# Side-chain replacements in a nanobody against a Cro/CI family regulator

Target, a Cro/CI family transcriptional regulator from Gammaproteobacteria: MSPIEVAVKAVGSQAALARELGVSAPFVSQMVSGVKNVPPGLCRAIEALTGGEVTAEQLRPDVFERVATESAA

Starting nanobody, numbered sequentially and the first baseline: QVQLVESGGGLVQAGGSLRLSCAASGSTSGLHIMGWYRQAPGKQRDFLAVIFDDGRTKYADSVKGRFTISRDNAKNTAYLQMNSLKVEDTAVYYCAAFIRGGGLKTYWGQGTQVTVSS

Predicted complex (target, then binder):
């Protein structure tokens, strides 16, 4: 289960997550399907809404945690 | 525009307690969630606790039972009561606020140092 799917489950539904975040339900659906990335500016809000069950680092590791790749490290 | 000011940090012996405060000022309409994070040197900023405008609370597993978040909506202030402090709790503690307005907007305080000595 992807981090955004875990967040949907933790909040209760895609509609509930959209309402809490103040975004459209289609936008949440697009994040769940992988059509859109989670915007970096929403990651800490999603983390807060889930009580840390999903972290900003899990949602966008390219933004919040920059660990050298195993081949580049 | 929202400003967050943390207070209550300092040096404390292991097993001790501290109470952090975070006062929000400015455009605080729609102040949905207040919370606390911490960051130790060389580590990621970690989620600790949040309190919603309706009084719901959520905690990271690492601090459940030791930390308690509370909120005074009239003062737009959140508190973090930290008990049974451990050396690994040493970090800069940051207040966060999440405010409604075309998506949740995130605001951070400057941080307050908490140092737990053995």
């Amino acid at each position: 289960m992807s981090p955004i799917e875990v967040a949907v489950k933790a909040v209760g539904s895609q509609a509930a997550l959209a309402r809490e975040l103040g975004v459209s339900a289609p936008f949440v659906s697009q994040m769940v399907s992988g059509v859109k990335n989670v915007p970096p500016g929403l990651c800490r809000a999603i983390e807060a809404l889930t009580g840390g069950e999903v972290t900003a680092e899990q949602l966008r590791p390219d933004v919040f945690e920059r660990v050298a790749t195993e081949s580049a490290a | 525009q929202v400003q967050l000011v943390e207070s209550g940090g300092g040096l404390v012996q292991a097993g001790g307690s501290l109470r952090l405060s975070c006062a929000a000022s400015g455009s605080t309409s729609g102040l949905h969630i207040m919370g606390w994070y911490r960051q130790a040197p060389g580590k990621q900023r970690d989620f600790l606790a949040v309190i919603f405008d309706d009084g719901r609370t959520k905690y990271a597993d690492s601090v459940k039972g030791r930390f308690t978040i509370s909120r005074d909506n009239a003062k737009n202030t959140a508190y973090l009561q930290m008990n049974s402090l451990k050396v690994e709790d040493t970090a800069v503690y940051y207040c966060a606020a999440f405010i409604r307005g075309g998506g949740l907007k995130t605001y951070w305080g400057q941080g307050t140092q908490v140092t737990v000595s053995s």

All structures and outcomes here are computational predictions, not measurements.

## 1. Positions 50 and 52

With Val50 to Thr and Phe52 to Asp in CDR2, the binder is predicted to bind less strongly. Thr50 still meets target Ala48, but Asp52 loses phenylalanine's contact with target Leu49, plausibly because a carboxylate suits leucine poorly. The binder also loses Arg56's salt bridge to target Glu20 and Lys58's hydrogen bond to the Leu49 backbone.

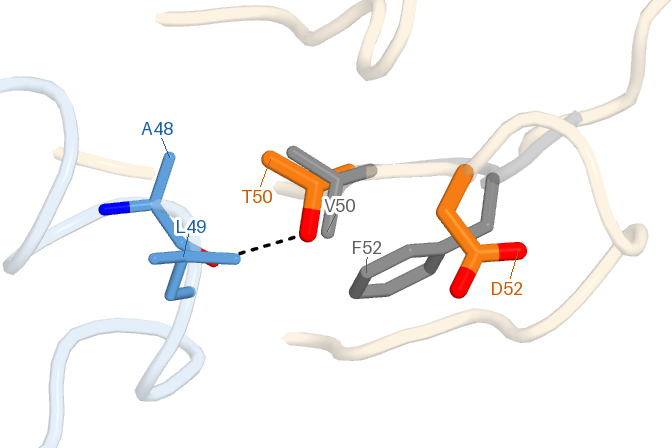
Val50 to Thr and Phe52 to Asp beside target Ala48 and Leu49, with old side chains gray, new ones orange and target residues blue. Here and below, any dashes link polar atoms that lie close in one sampled model; the text goes by what most predictions agree on, which may be fewer bonds.

## 2. Positions 58 and 104

Lys58 to Phe with Leu104 to Lys makes predicted binding far weaker. No reliable complex emerges. Phenylalanine's side chain cannot supply Lys58's hydrogen bond, and lysine brings charge where CDR3's Leu104 touches target Leu21 and Ala45. Either could be responsible.

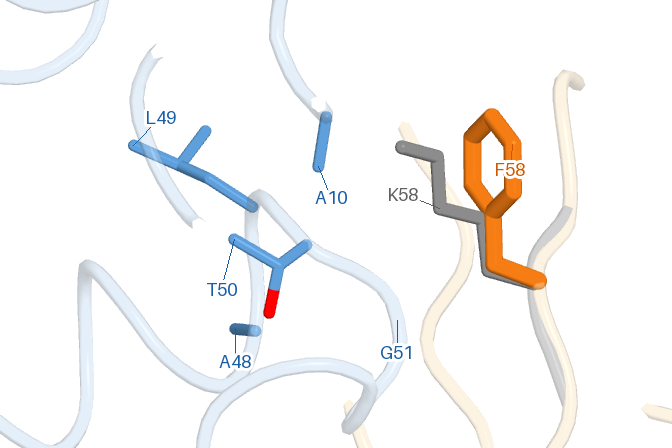
Lys58 to Phe, overlaid on the baseline pose near target Leu49 and Gly51.

## 3. Positions 103 and 104

Given Gly103 to Asp and Leu104 to Ile, the binder is expected to bind much as before. These CDR3 positions lose their backbone hydrogen bonds to target Gly22 and Leu21. New contacts may compensate: Ile104 with target Gly41 and Leu42, binder His32 with target Glu20, and binder Thr106 with target Arg44. The baseline stays.

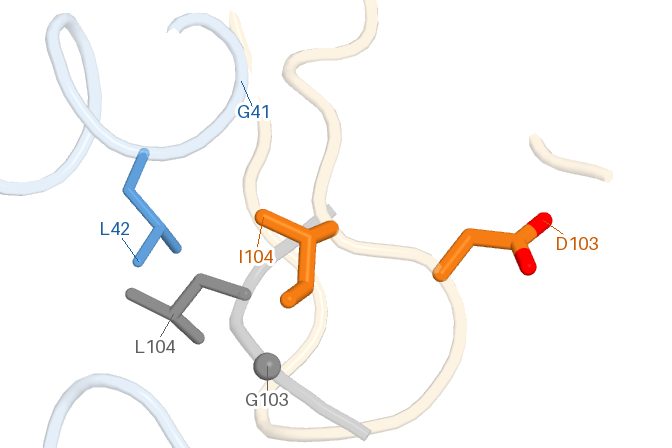
Gly103 to Asp and Leu104 to Ile near target Gly41 and Leu42, with the baseline overlaid on the new pose.

## 4. Positions 50, 98 and 102

The variant combining Val50 to Glu, Phe98 to Tyr and Gly102 to His is expected to bind far less tightly than the baseline. Its placement is uncertain. Val50 and CDR3's Phe98 both rest on target Ala48, which may disfavor added polarity, while Gly102 only grazes target Gly22.

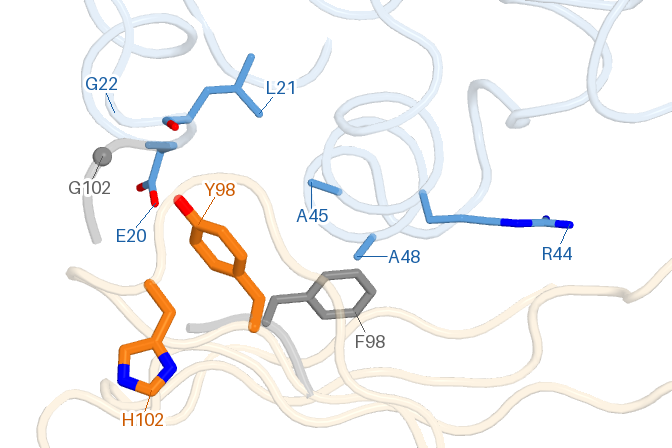
Phe98 to Tyr and Gly102 to His, overlaid on the baseline pose near target Gly22, Arg44 and Ala48.

## 5. Positions 58 and 104

Bearing Lys58 to Ser and Leu104 to Val, the binder has lower predicted affinity. Ser58 hydrogen-bonds to the backbone of target Gly51 instead of Leu49, and Val104 retains leucine's partners. Shorter side chains may fill the interface less well, but the contacts show no clear cause.

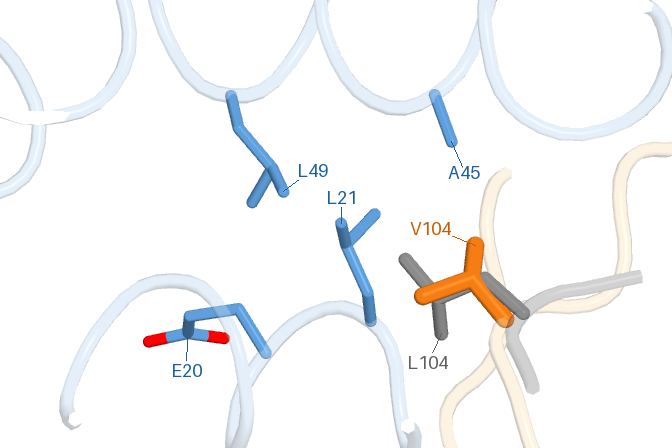
Leu104 to Val beside target Leu21 and Ala45.

## 6. Positions 56, 100 and 103

Arg56 to Lys, Arg100 to Lys and Gly103 to Asn leave predicted binding about the same. Position 56 loses its salt bridge, position 103 its bond to target Gly22, and Leu104 its contact with target Ala45. Perhaps offsetting this, CDR3's Lys100 lies against target Glu20 and hydrogen-bonds to the Arg19 backbone. The baseline stays.

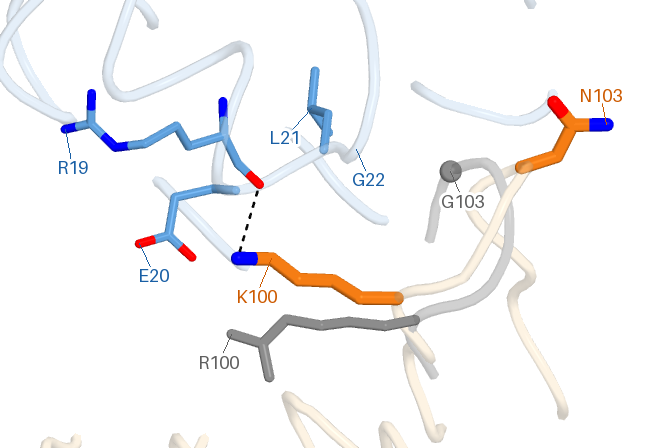
Arg100 to Lys and Gly103 to Asn near target Arg19, Glu20 and Gly22.

## 7. Position 50

Given Val50 to Arg alone, the binder is predicted to bind far worse. No dependable pose is found. Valine sits against the small, nonpolar Ala48 on a target helix, where a long, charged side chain probably finds neither room nor sufficient water.

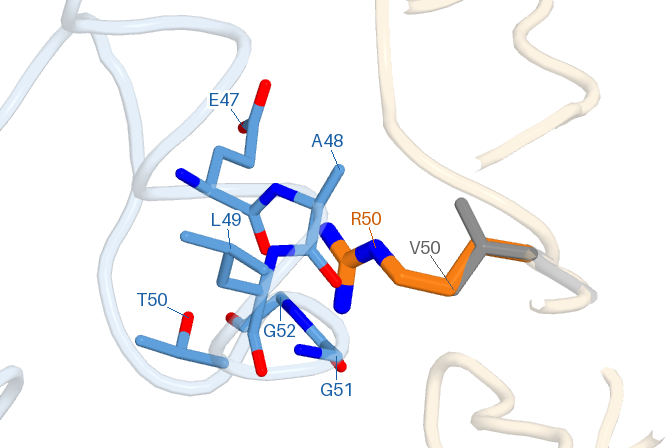
Val50 to Arg, overlaid on the baseline pose near target Ala48.

## 8. Positions 98 and 103

The variant with Phe98 to Val and Gly103 to Trp is expected to bind less tightly. Its pose is unresolved. Valine may be too short to span target Arg44, Ala45 and Ala48 as phenylalanine does, or tryptophan may crowd the target's Gly22 loop.

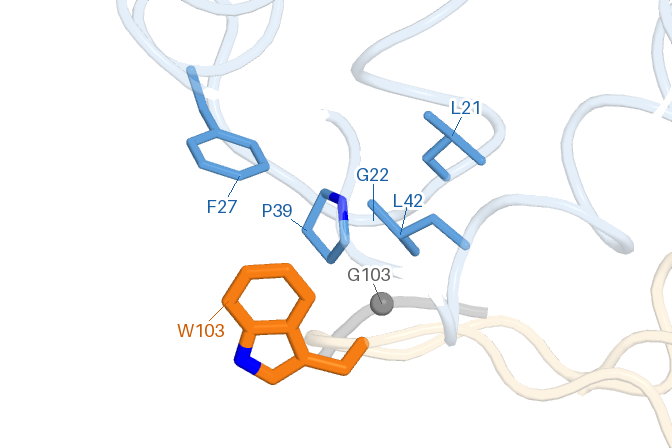
Gly103 to Trp near target Leu21, Gly22 and Leu42.

## 9. Positions 33, 52 and 103

With Ile33 to Lys, Phe52 to Ile and Gly103 to Ser, predicted affinity falls sharply. The binder has no convincing placement. Ile33 in CDR1 and Phe52 jointly cover target Leu49, so adding charge and removing the ring may spoil a hydrophobic patch.

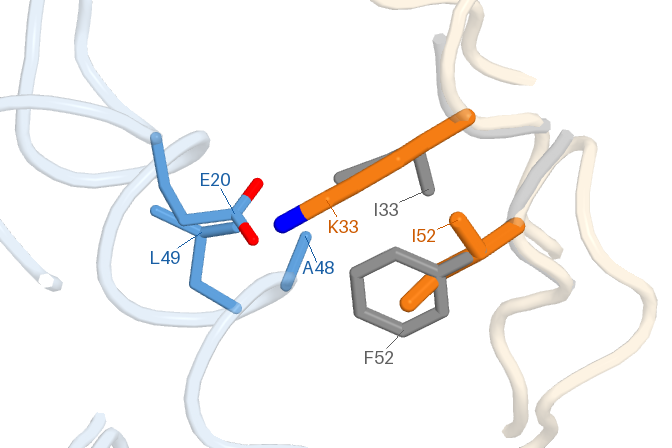
Ile33 to Lys and Phe52 to Ile, overlaid on the baseline pose near target Leu49.

## 10. Positions 33, 52 and 104

Ile33 to Glu, Phe52 to Pro and Leu104 to Ile make modelled binding far weaker. Again the pose is uncertain. Ile104 is tolerated in variant 3, so suspicion falls on the replacements facing target Leu49, where proline may also distort CDR2.

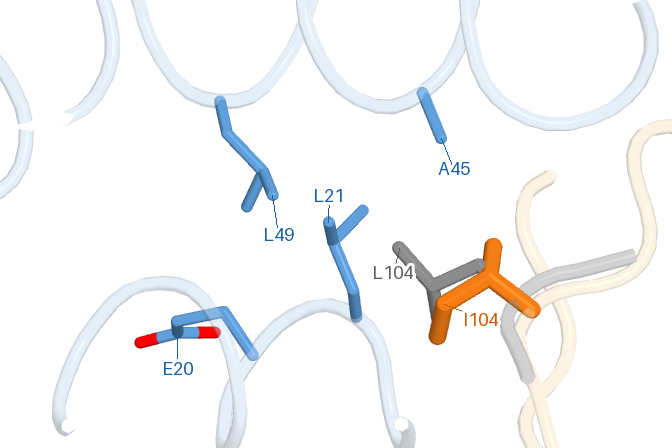
Leu104 to Ile, overlaid on the baseline pose near target Leu21 and Ala45.

## 11. Positions 50 and 98

Given Val50 to Trp and Phe98 to Trp, the binder is predicted to bind much worse. No trustworthy complex results. Both positions face target Ala48, and the larger rings may hold the binder off that helix despite being hydrophobic.

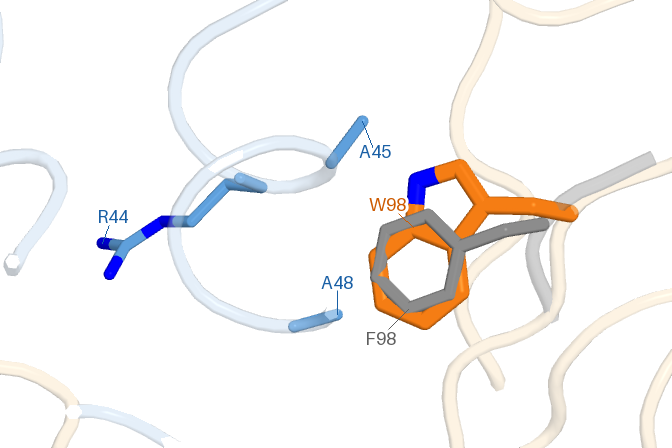
Phe98 to Trp, overlaid on the baseline pose near target Arg44, Ala45 and Ala48.

## 12. Positions 59, 98 and 100

The variant with Tyr59 to Phe, Phe98 to Asp and Arg100 to Gln is expected to bind far less tightly. Its orientation is unsettled. Tyr59 in CDR2 and Arg100 only brush target Gly51 and Glu20, making the exchange of Phe98's ring for a charge the likeliest cause.

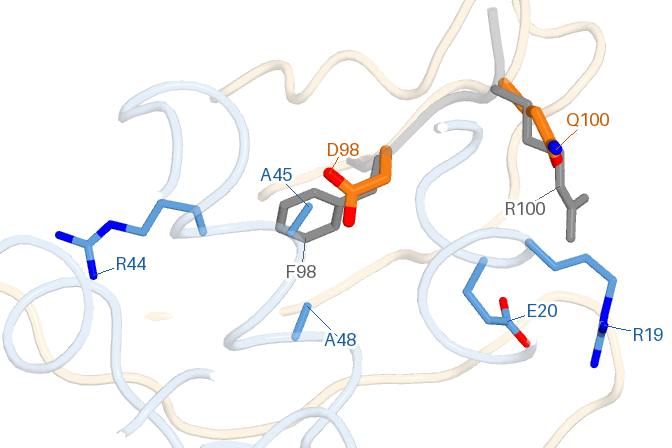
Phe98 to Asp and Arg100 to Gln, overlaid on the baseline pose near target Glu20, Arg44 and Ala48.

## 13. Positions 32, 53 and 105

Bearing His32 to Tyr, Asp53 to Thr and Lys105 to Leu, the binder is predicted to bind more strongly. In CDR1, Tyr32 preserves histidine's hydrogen bond to target Glu20 and also rests against that residue. Positions 53 and 105 make no lasting target contact before or after. All three replacements enter the baseline.

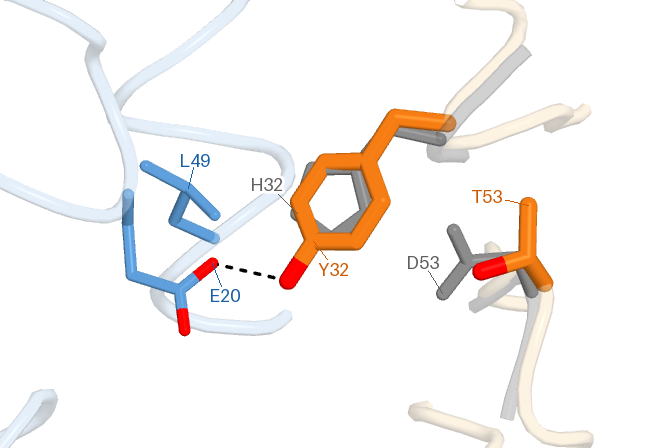
His32 to Tyr and Asp53 to Thr, with target Glu20 and Leu49.

## 14. Positions 52 and 59

Phe52 to Tyr with Tyr59 to Ser makes predicted binding far weaker. Tyr52 keeps only marginal contact with target Leu49, perhaps because its hydroxyl is awkward to accommodate. Ser59, like tyrosine, merely skims target Gly51, though it could affect the shape of CDR2.

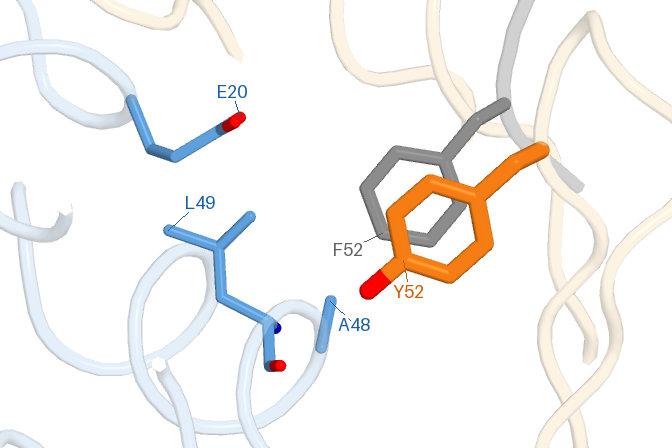
Phe52 to Tyr near target Ala48 and Leu49.

## 15. Positions 59 and 106

Given Tyr59 to His and Thr106 to Val, the binder is predicted to bind better. His59 remains peripheral, while CDR3's Val106 settles against target Arg44, which threonine only grazes. A methyl in place of a hydroxyl may suit arginine's aliphatic stem. Although binder Lys58 loses its hydrogen bond, this variant becomes the baseline.

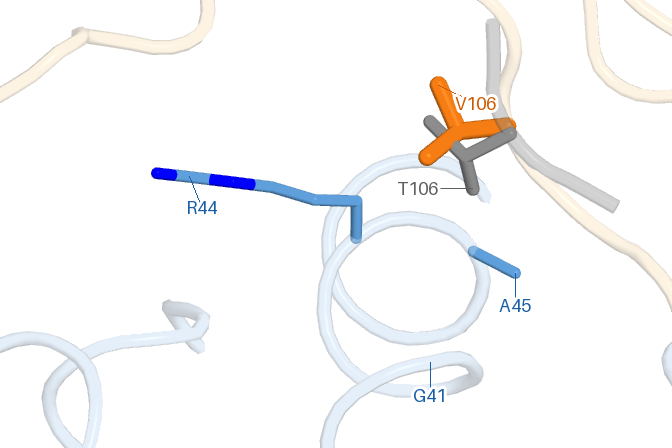
Thr106 to Val beside target Gly41, Arg44 and Ala45.

## 16. Position 32

The variant returning Tyr32 to His is expected to bind less tightly. The hydrogen bond to target Glu20 survives and binder Lys58 regains its own, but the packing against Glu20 disappears. This isolates a benefit of tyrosine, probably from its larger ring, and Tyr32 stays.

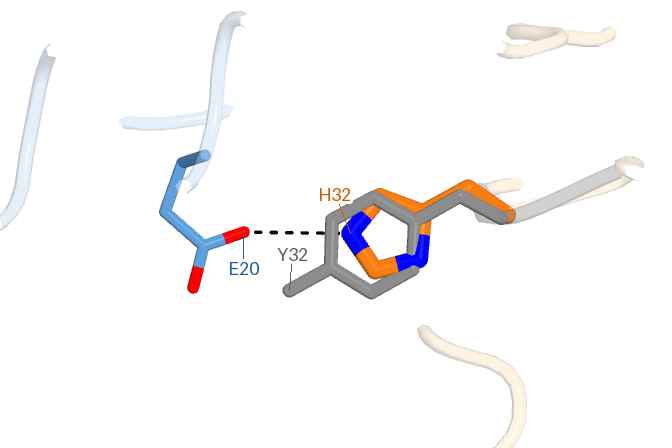
Tyr32 to His beside target Glu20.

## 17. Position 103

With Gly103 to Gln, the binder has higher predicted affinity. In this baseline, glycine only brushes the target. Glutamine reaches target Val23 and Leu42, and binder Leu104 gains contact with target Leu49. A long, flexible side chain appears to extend the interface, and Gln103 is kept.

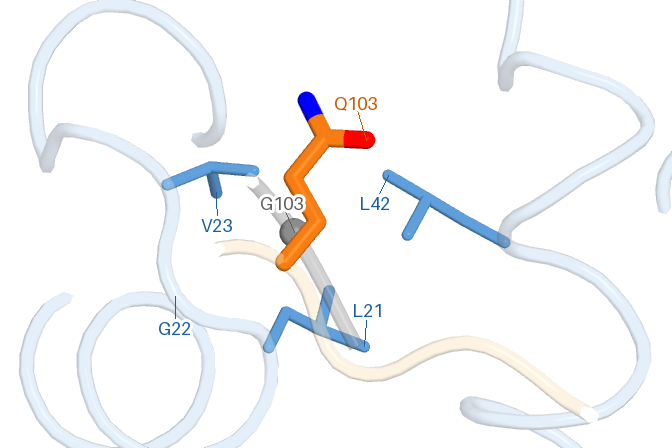
Gly103 to Gln beside target Val23 and Leu42.

## What the target wants

Variant 17 is the best design, predicted to bind far better than the start. It carries Tyr32, Thr53, His59, Gln103, Leu105 and Val106.

Final sequence: QVQLVESGGGLVQAGGSLRLSCAASGSTSGLYIMGWYRQAPGKQRDFLAVIFTDGRTKHADSVKGRFTISRDNAKNTAYLQMNSLKVEDTAVYYCAAFIRGGQLLVYWGQGTQVTVSS

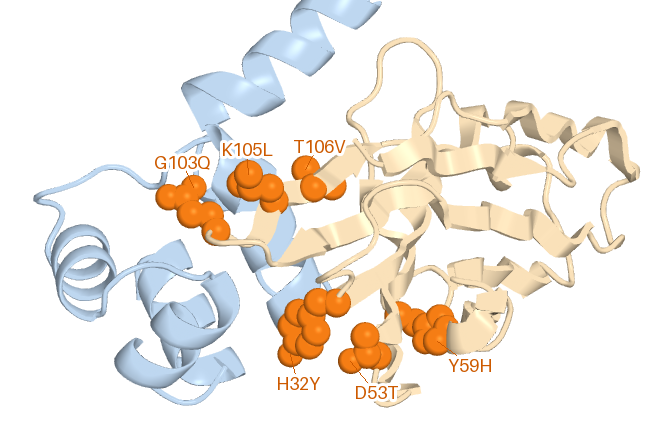
The final complex, with the target pale blue, the binder pale orange and changed side chains as orange spheres.

The predictions favor close-fitting, nonpolar cover for the target helix bearing Arg44 through Leu49. On the binder, this means compact Val50 against Ala48, Phe52 against Leu49, Phe98 across Arg44, Ala45 and Ala48, and Val106 against Arg44. Leu104 adds hydrophobic contact and a backbone hydrogen bond to target Leu21. The unvaried framework residues Tyr37, Phe47 and Trp108 support this core around target Arg44 and Glu47.

At the edge, the predictions favor binder Tyr32 to both hydrogen-bond to and cover target Glu20, which also forms a salt bridge with binder Arg100 in the final model. They also favor binder Gln103, reaching target Val23 and Leu42.

They disfavor charge or extra bulk at binder position 50, charge at 33 or 104, and replacing Phe52 or Phe98, even with another aromatic residue. Apart from Val50 to Arg, these cautions rest on combined replacements, so individual effects remain uncertain.